User: The target is the glycine cleavage system H protein from Ectocarpus: MASVAVARFSGALRSGAAVRTMRAFTGPSPSLARTGWLAAGAGNKRCMSTVYAESHEYLTVEGDTAKVGITAFAAKALGDVVFVDLPEVGDELEAGDSFGSVESVKAASDVYSPASGEVLEVNEALTESPGILNEDPMGKGWFIKIKMTEPAPDTLMDPAAYETHCEDSA
The starting design is a 69-residue minibinder: QNLVDRMIDRMIEVITRVIPKAMAKAAAAAKRKKKKGKKKKRKGFSMADLIRTILKIMPNFYKILLRKL

Modelled complex:
Amino acid sequence: MASVAVARFSGALRSGAAVRTMRAFTGPSPSLARTGWLAAGAGNKRCMSTVYAESHEYLTVEGDTAKVGITAFAAKALGDVVFVDLPEVGDELEAGDSFGSVESVKAASDVYSPASGEVLEVNEALTESPGILNEDPMGKGWFIKIKMTEPAPDTLMDPAAYETHCEDSA
Amino acid sequence: QNLVDRMIDRMIEVITRVIPKAMAKAAAAAKRKKKKGKKKKRKGFSMADLIRTILKIMPNFYKILLRKL
């Protein structure tokens, strides 16, 4: 009964619904052949990927450098931020090390580096105006930029896994 | 307890946590400079540094308090 009416109307009408489901089903196999060739041929440095720690830090990797901060979920949970403590340029960090802290009107939290590396830059604008973290945590509210000394740990989550993590934690 | 009292208590709590960290950081930095060679030596954490740290934190609490009133 469900296969007769529903599949016909939703699937055929626009192709959009069919395209949506087709994209989901093409799963693991195609990534082997297409993605590998595309990455070799593109010539552009568009390999920016964001992975997440369980403690709500993000790592946006571009080449051998990465930007570290806290997610919008974490910023919302903290509330109005009043102070951010960050390391100095040249400090060396190991994955899982606390490099700084965030103080808000209702809580304090240490911030942990998702990856090992040397601090290249510190966001001075954030330390001068901590409220940036409440406004744009994933953009202007970055904490540090590091030169990674090791690949990002396998334990870090992709965006989909992180979203599930936040739902389970709520 | 009213909003103002809670905000003052929280601010004191933040300052109390931040000052020792700043002192420890300054002490670590002083040791690093000794190790790498001789730089002119000044005290690690001064009264001016203390005041500067407090003046960094207090206005942020004040702005938030004004929004809630």
């Amino acid at each position: 009964m469900a296969s007769v009416a529903v599949a016909r109307f939703s699937g055929a009408l626009r192709s959009g619904a069919a395209v949506r489901t087709m994209r989901a089903f093409t799963g693991p196999s195609p990534s082997l052949a297409r993605t590998g060739w595309l990455a070799a041929g593109a010539g552009n440095k568009r390999c920016m990927s964001t992975v997440y720690a369980e403690s709500h830090e993000y790592l946006t990797v571009e080449g051998d450098t990465a930007k570290v901060g806290i997610t919008a979920f974490a910023a919302k949970a903290l509330g109005d931020v009043v102070f951010v403590d960050l390391p100095e340029v040249g400090d060396e960090l190991e994955a899982g090390d606390s490099f700084g802290s965030v103080e808000s009107v209702k809580a304090a939290s240490d911030v942990y580096s998702p990856a090992s590396g040397e601090v290249l830059e510190v966001n001075e604008a954030l330390t001068e105006s901590p409220g940036i973290l409440n406004e744009d945590p994933m953009g202007k509210g970055w904490f540090i930029k590091i030169k990674m000394t090791e690949p990002a740990p396998d334990t870090l989550m992709d965006p989909a896994a992180y979203e599930t993590h936040c739902e389970d934690s709520a | 307890q009213n909003l103002v009292d809670r905000m003052i208590d929280r601010m004191i709590e933040v300052i109390t946590r931040v000052i020792p960290k700043a002192m420890a950081k300054a002490a670590a930095a002083a040791k690093r400079k000794k190790k790498k060679g001789k730089k002119k030596k000044r005290k690690g954490f001064s009264m001016a540094d203390l005041i500067r740290t407090i003046l960094k934190i207090m206005p942020n609490f004040y702005k938030i308090l004004l929004r809630k009133l």
Where do they meet?

Model: The binder's two helices lie against target strands and loops, where hydrophobic V82, F83 and V105 sit among acidic D80, D85, E103 and D110. Residues numbered 80 or above here are the target's, and lower numbers are the binder's. All structures and binding effects described are computed predictions, with no laboratory measurement behind them.

User: With the starting design as the incumbent, what does R17Q+V18M do?

Model: It is predicted to be strongly deleterious. In helix 1, R17 forms a salt bridge with target E103, and V18 rests against F83. Glutamine lacks the charge and methionine is longer than valine, but the variant cannot be placed reliably, so either could be responsible.

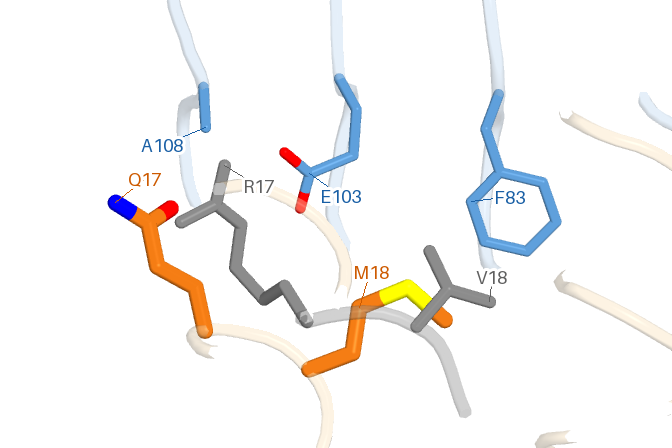
R17Q+V18M near target F83, E103 and A108, with old side chains gray, new ones orange and target residues blue. Throughout, dashed lines are the polar contacts of just the one model drawn; some don't hold up in repeat predictions, and the text doesn't count them.

User: And I57L+R67F, in helix 2?

Model: That pair is also predicted to be strongly deleterious, with no dependable binding mode. I57 sits against target F83, and R67 pairs with D80. Leucine reshapes a hydrophobic contact, while phenylalanine rules out the salt bridge.

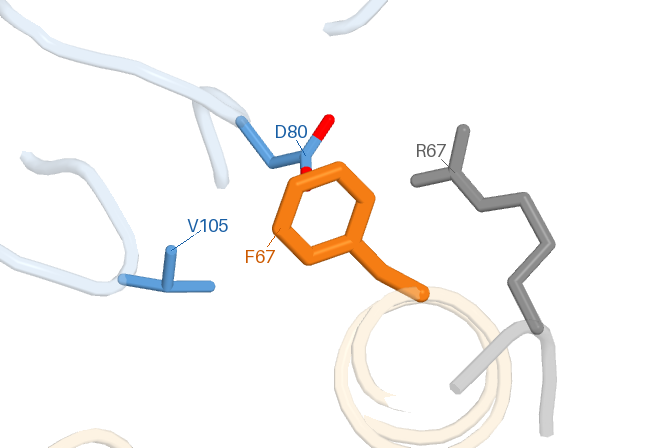
R67F overlaid on the earlier pose, near target D80 and V105.

User: What about R32K+I57P?

Model: The predicted effect is strongly deleterious, and the pose becomes uncertain. R32 only grazes target E88 and D91, and lysine keeps its charge. Proline is the likelier culprit, since it can disrupt helix 2 where I57 meets F83.

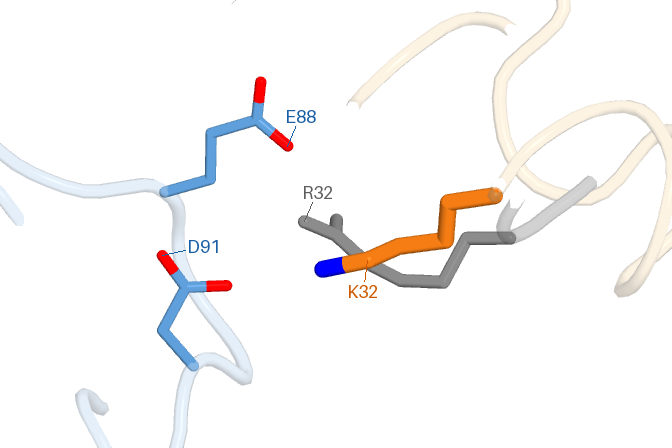
R32K overlaid on the earlier pose, near target E88 and D91.

User: How does R10H+V18Y fare?

Model: It is predicted to be strongly deleterious. R10, in helix 1, forms a salt bridge with target E103, hydrogen-bonds to the backbone of S104, V105 and A107, and lies against V105 and A107. Short, mostly uncharged histidine probably cannot replace that, and tyrosine may crowd F83, though no trustworthy pose emerges to check.

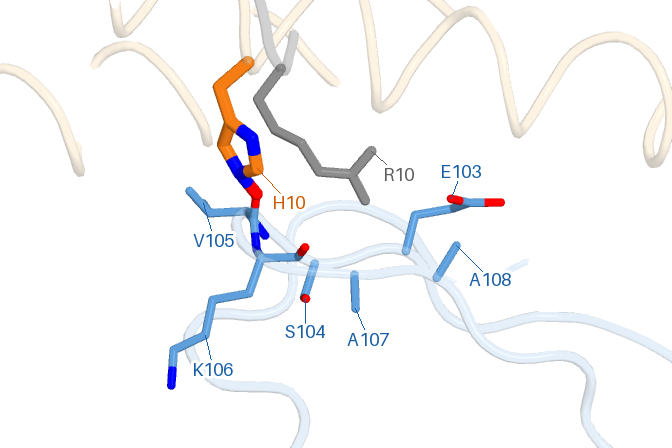
R10H beside target residues E103 through A108.

User: What happens with K21R+K40H?

Model: This round is predicted to be neutral, so the incumbent stays. R21 keeps the lysine's hydrogen bond to target S101 but loses its salt bridge with D110, while R32 gains one with D91, perhaps compensating. Loop position 40 has no stable contact either way.

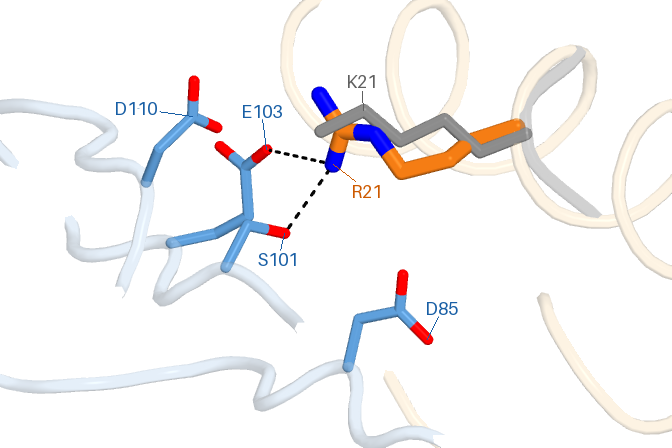
K21R near target D85, S101, E103 and D110.

User: And R17K+K25L?

Model: Together they are predicted to be strongly deleterious, leaving the placement unresolved. K25, in helix 1, pairs with target D85 and hydrogen-bonds to the L86 backbone, and a leucine side chain can do neither. K17 stays positive but may reach E103 less well than arginine.

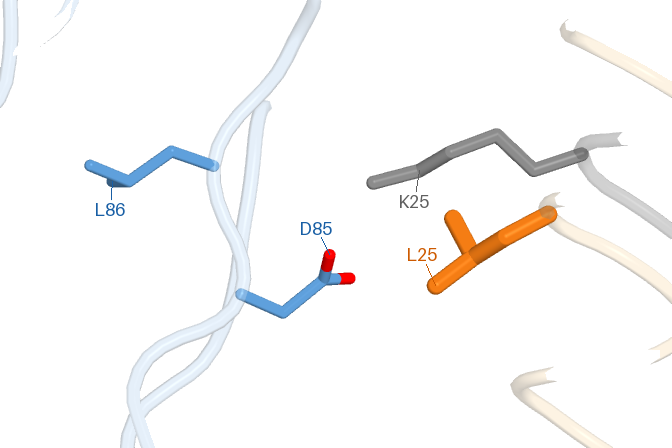
K25L overlaid on the earlier pose, near target D85 and L86.

User: What does D5E+K33A do?

Model: It is predicted to be beneficial and becomes the incumbent. Neither helix 1 position touches the target consistently, before or after, so contacts do not explain the gain. Both new residues generally favor helices more than the old ones, which may contribute.

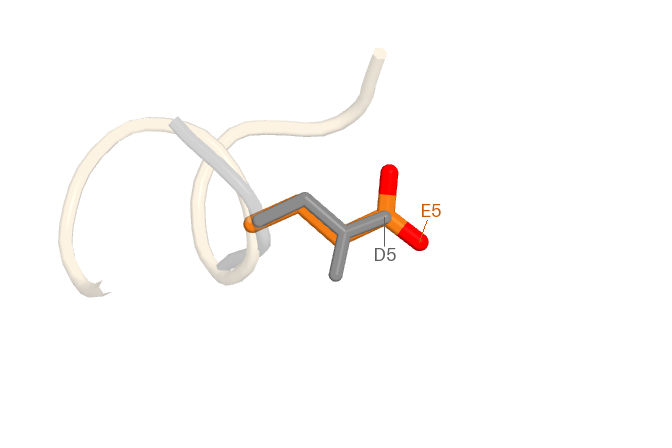
D5E, with no target residue close enough to draw.

User: How about R10E+F61I?

Model: The prediction is strongly deleterious, without a credible pose. Glutamate puts a negative charge where R10 pairs with target E103, inviting repulsion. Isoleucine also removes the helix 2 aromatic ring that lies against V82 and V105.

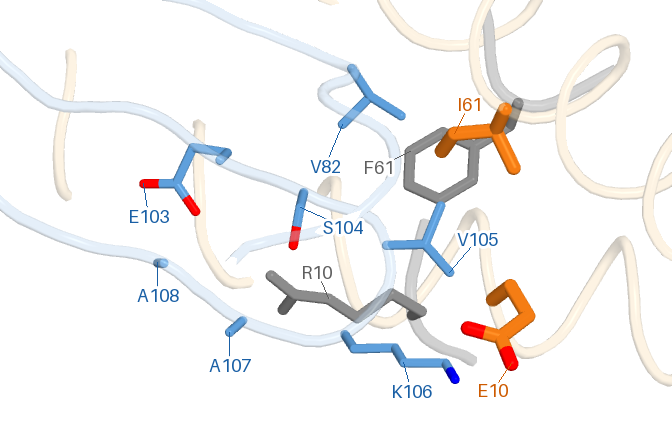
R10E+F61I near target V82 and E103 through A108.

User: And K35Q+P59E?

Model: This pair is predicted to be beneficial and joins the incumbent. Neither position holds a steady target contact, but binder K56 gains a salt bridge with target E128. Replacing proline might regularize helix 2, although the edits are not tested separately.

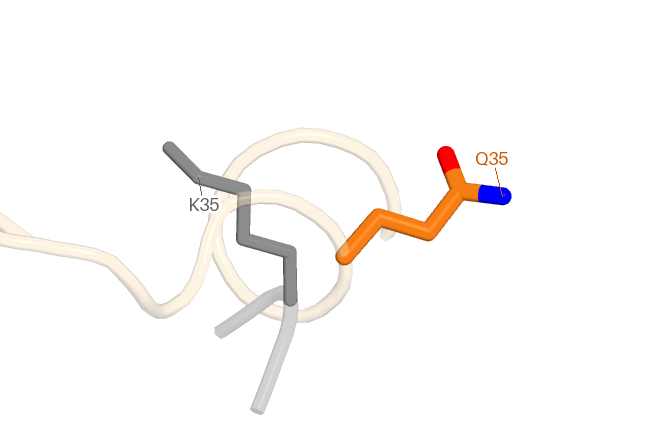
K35Q, with no target residue within drawing range.

User: What comes of F61I+R67S?

Model: It is predicted to be strongly deleterious, and no reliable complex results. Isoleucine may cover target V82 and V105 less fully than F61, and serine cannot reproduce R67's salt bridge with D80. Both rounds with F61I also remove an interface arginine, so its own cost is unclear.

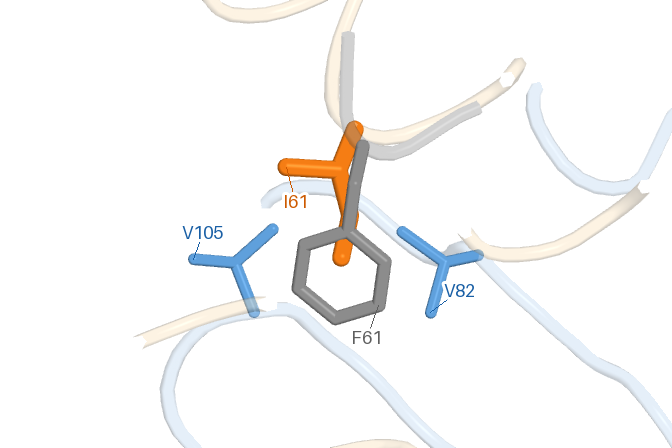
F61I near target V82 and V105.

User: What about T53F+N60V?

Model: These helix 2 edits are predicted to be deleterious. V60 touches target V82 and P130 but loses the asparagine's hydrogen bond to the V82 backbone. F53 gives up threonine's slight contact with F83, and the salt bridge between K56 and E128 disappears. Added hydrophobicity apparently does not repay those losses.

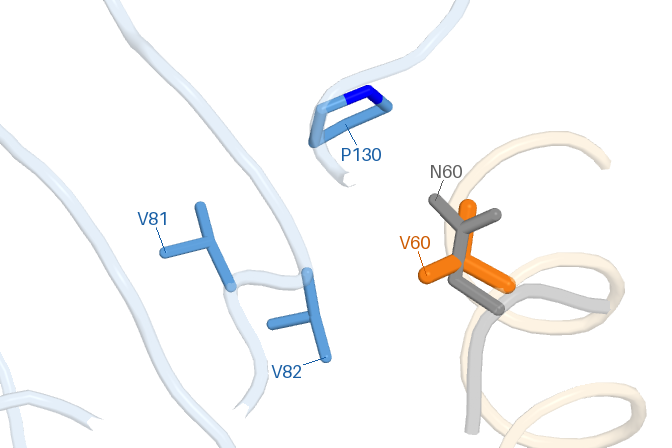
N60V near target V81, V82 and P130.

User: And R10N+R17E?

Model: The pair is predicted to be strongly deleterious, with the binder's position left in doubt. Both arginines form salt bridges with target E103. Asparagine is short and neutral, and glutamate probably repels that carboxylate.

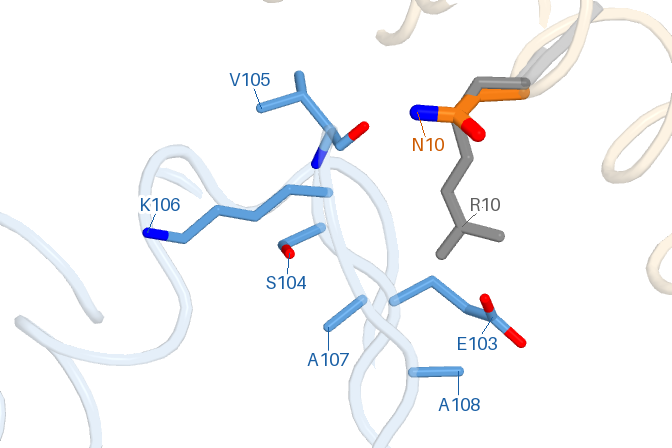
R10N overlaid on the earlier pose, beside target E103 through A108.

User: How does A22T+K40H do?

Model: It is predicted to be beneficial, and both edits are carried forward. Position 22 in helix 1 and position 40 in the loop make no lasting target contact in either form, so the reason is unclear. K40H also appears in a neutral round, but with a different partner and background, so neither edit can take the credit.

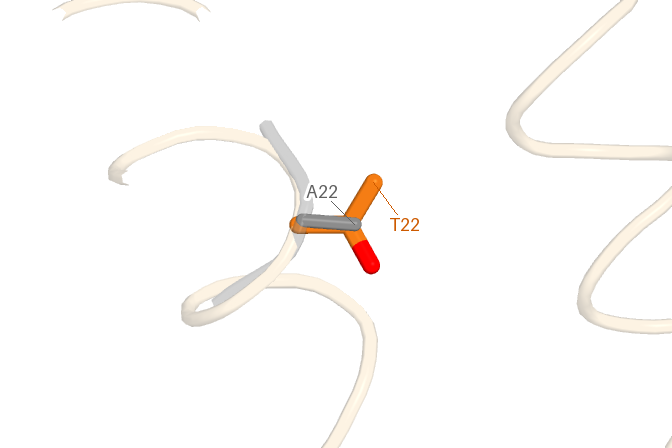
A22T, with no target residue near enough to show.

User: What about K21R+K41P?

Model: The predicted effect is neutral, and the incumbent stands. Lysine and arginine at 21 both hydrogen-bond to target S101, suggesting that either long, basic side chain serves. Loop position 41 stays out of steady contact, and proline seems tolerated there.

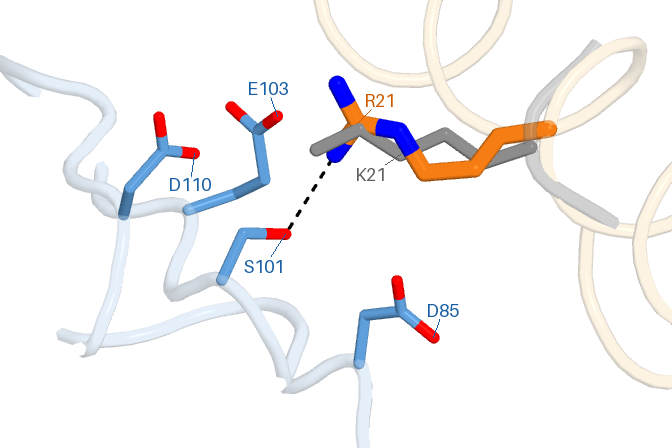
K21R with target D85, S101, E103 and D110.

User: And R10Q+N60T?

Model: This round is predicted to be strongly deleterious. Q10 merely brushes target V105, losing arginine's salt bridge and backbone hydrogen bonds. T60 still touches V82 but no longer bonds to its backbone. New contacts of V14 with V82, K21 with E103 and K56 with E128 apparently cannot compensate.

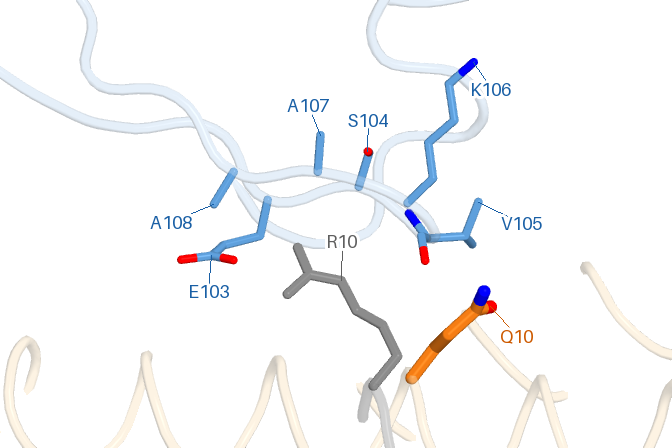
R10Q beside target E103 through A108.

User: What does R17F+R67W do?

Model: It is predicted to be strongly deleterious. The salt bridges to target E103 and D80 from these positions vanish: F17 scarcely reaches E103, and W67 finds no stable partner. K21 regains its pairing with D110, but aromatic rings seem poor substitutes for positive charge beside these acids.

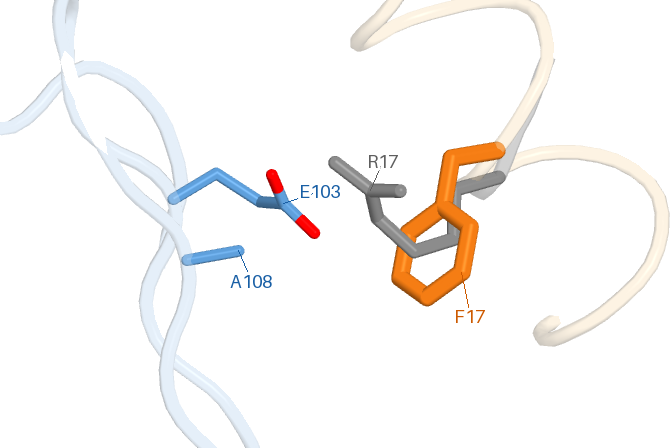
R17F near target E103 and A108.

User: How about R10K+R32M?

Model: The prediction is deleterious. Despite keeping the charge, K10 loses the salt bridge with target E103 and the backbone bonds, and only skims V105. This suggests that arginine's branched hydrogen-bonding tip matters. M32 also drops the incumbent's salt bridge with D91, while V14 gains contact with V82.

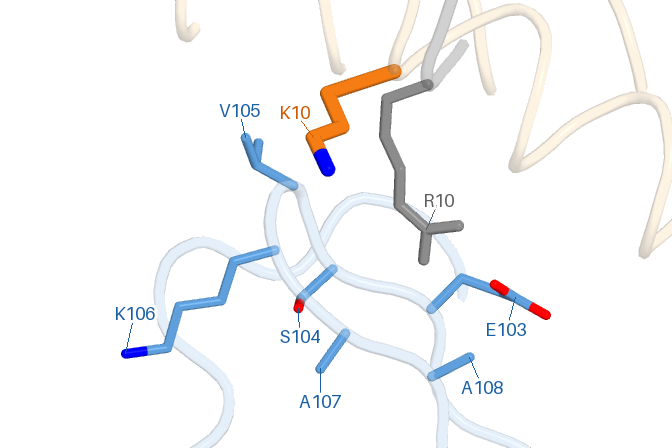
R10K beside target E103 through A108.

User: And R10H+K68A?

Model: That combination is predicted to be strongly deleterious. H10 retains only a glancing contact with target V105, and A68, in helix 2, loses the lysine's salt bridge with D80. Elsewhere, M7 leaves V105 and K21 trades S101 for D110. V18 meets E103 and N60 meets P130, seemingly without making up the loss.

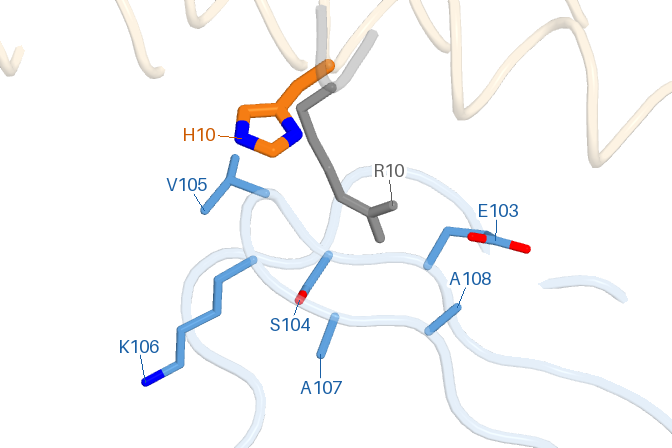
R10H with target E103 through A108.

User: What happens with R32A+L66M?

Model: It is predicted to be neutral, so the incumbent is kept. A32 gives up the salt bridge with target D91, and position 66 in helix 2 has no steady contact either way. That bridge therefore looks dispensable, which points toward R10K as the costlier edit in R10K+R32M.

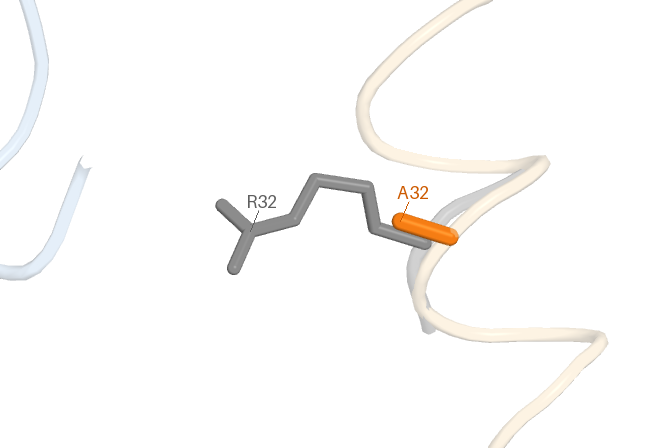
R32A with the old binder overlaid on the new pose and no target residue close enough to draw.

User: Which design is best overall?

Model: The incumbent carrying D5E+A22T+K33A+K35Q+K40H+P59E: QNLVERMIDRMIEVITRVIPKTMAKAAAAAKRAKQKGKKHKRKGFSMADLIRTILKIMENFYKILLRKL
It is predicted to be far better than the start, with a confidently modelled interface, although none of the six edited residues steadily contacts the target.

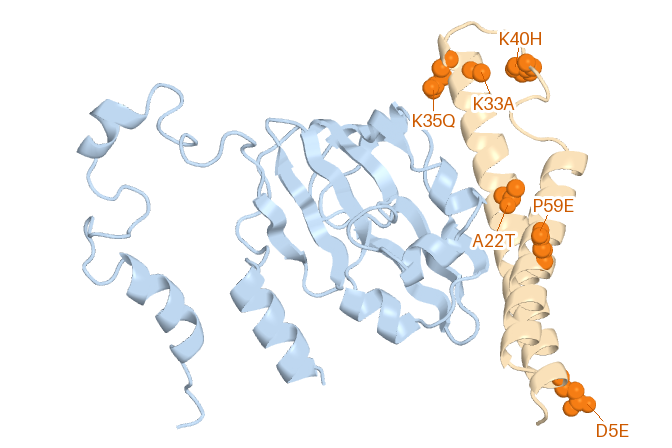
The final complex, target pale blue and binder pale orange, with side chains that differ from the start as orange spheres.

User: So what does this target want from a binder?

Model: The predictions favor basic side chains facing its acids, around a hydrophobic center. The clearest case is binder R10, which engages target E103 and the neighboring backbone. Every round replacing it, even with lysine, is predicted to be deleterious. They also favor keeping R17 for E103, K25 for D85, and R67 and K68 for D80, with lysine or arginine at 21 for S101.

In the center, they favor retaining hydrophobic V18 and I57 against F83, F61 against V82 and V105, and I64 against V105, plus N60 to hydrogen-bond with the V82 backbone. Edits come in pairs, so these individual preferences remain inferences.

The changes to avoid are acidic or uncharged replacements for the basic residues facing E103, D85 and D80, and probably proline at 57. The predicted gains come from leaving those contacts intact and editing positions outside the interface.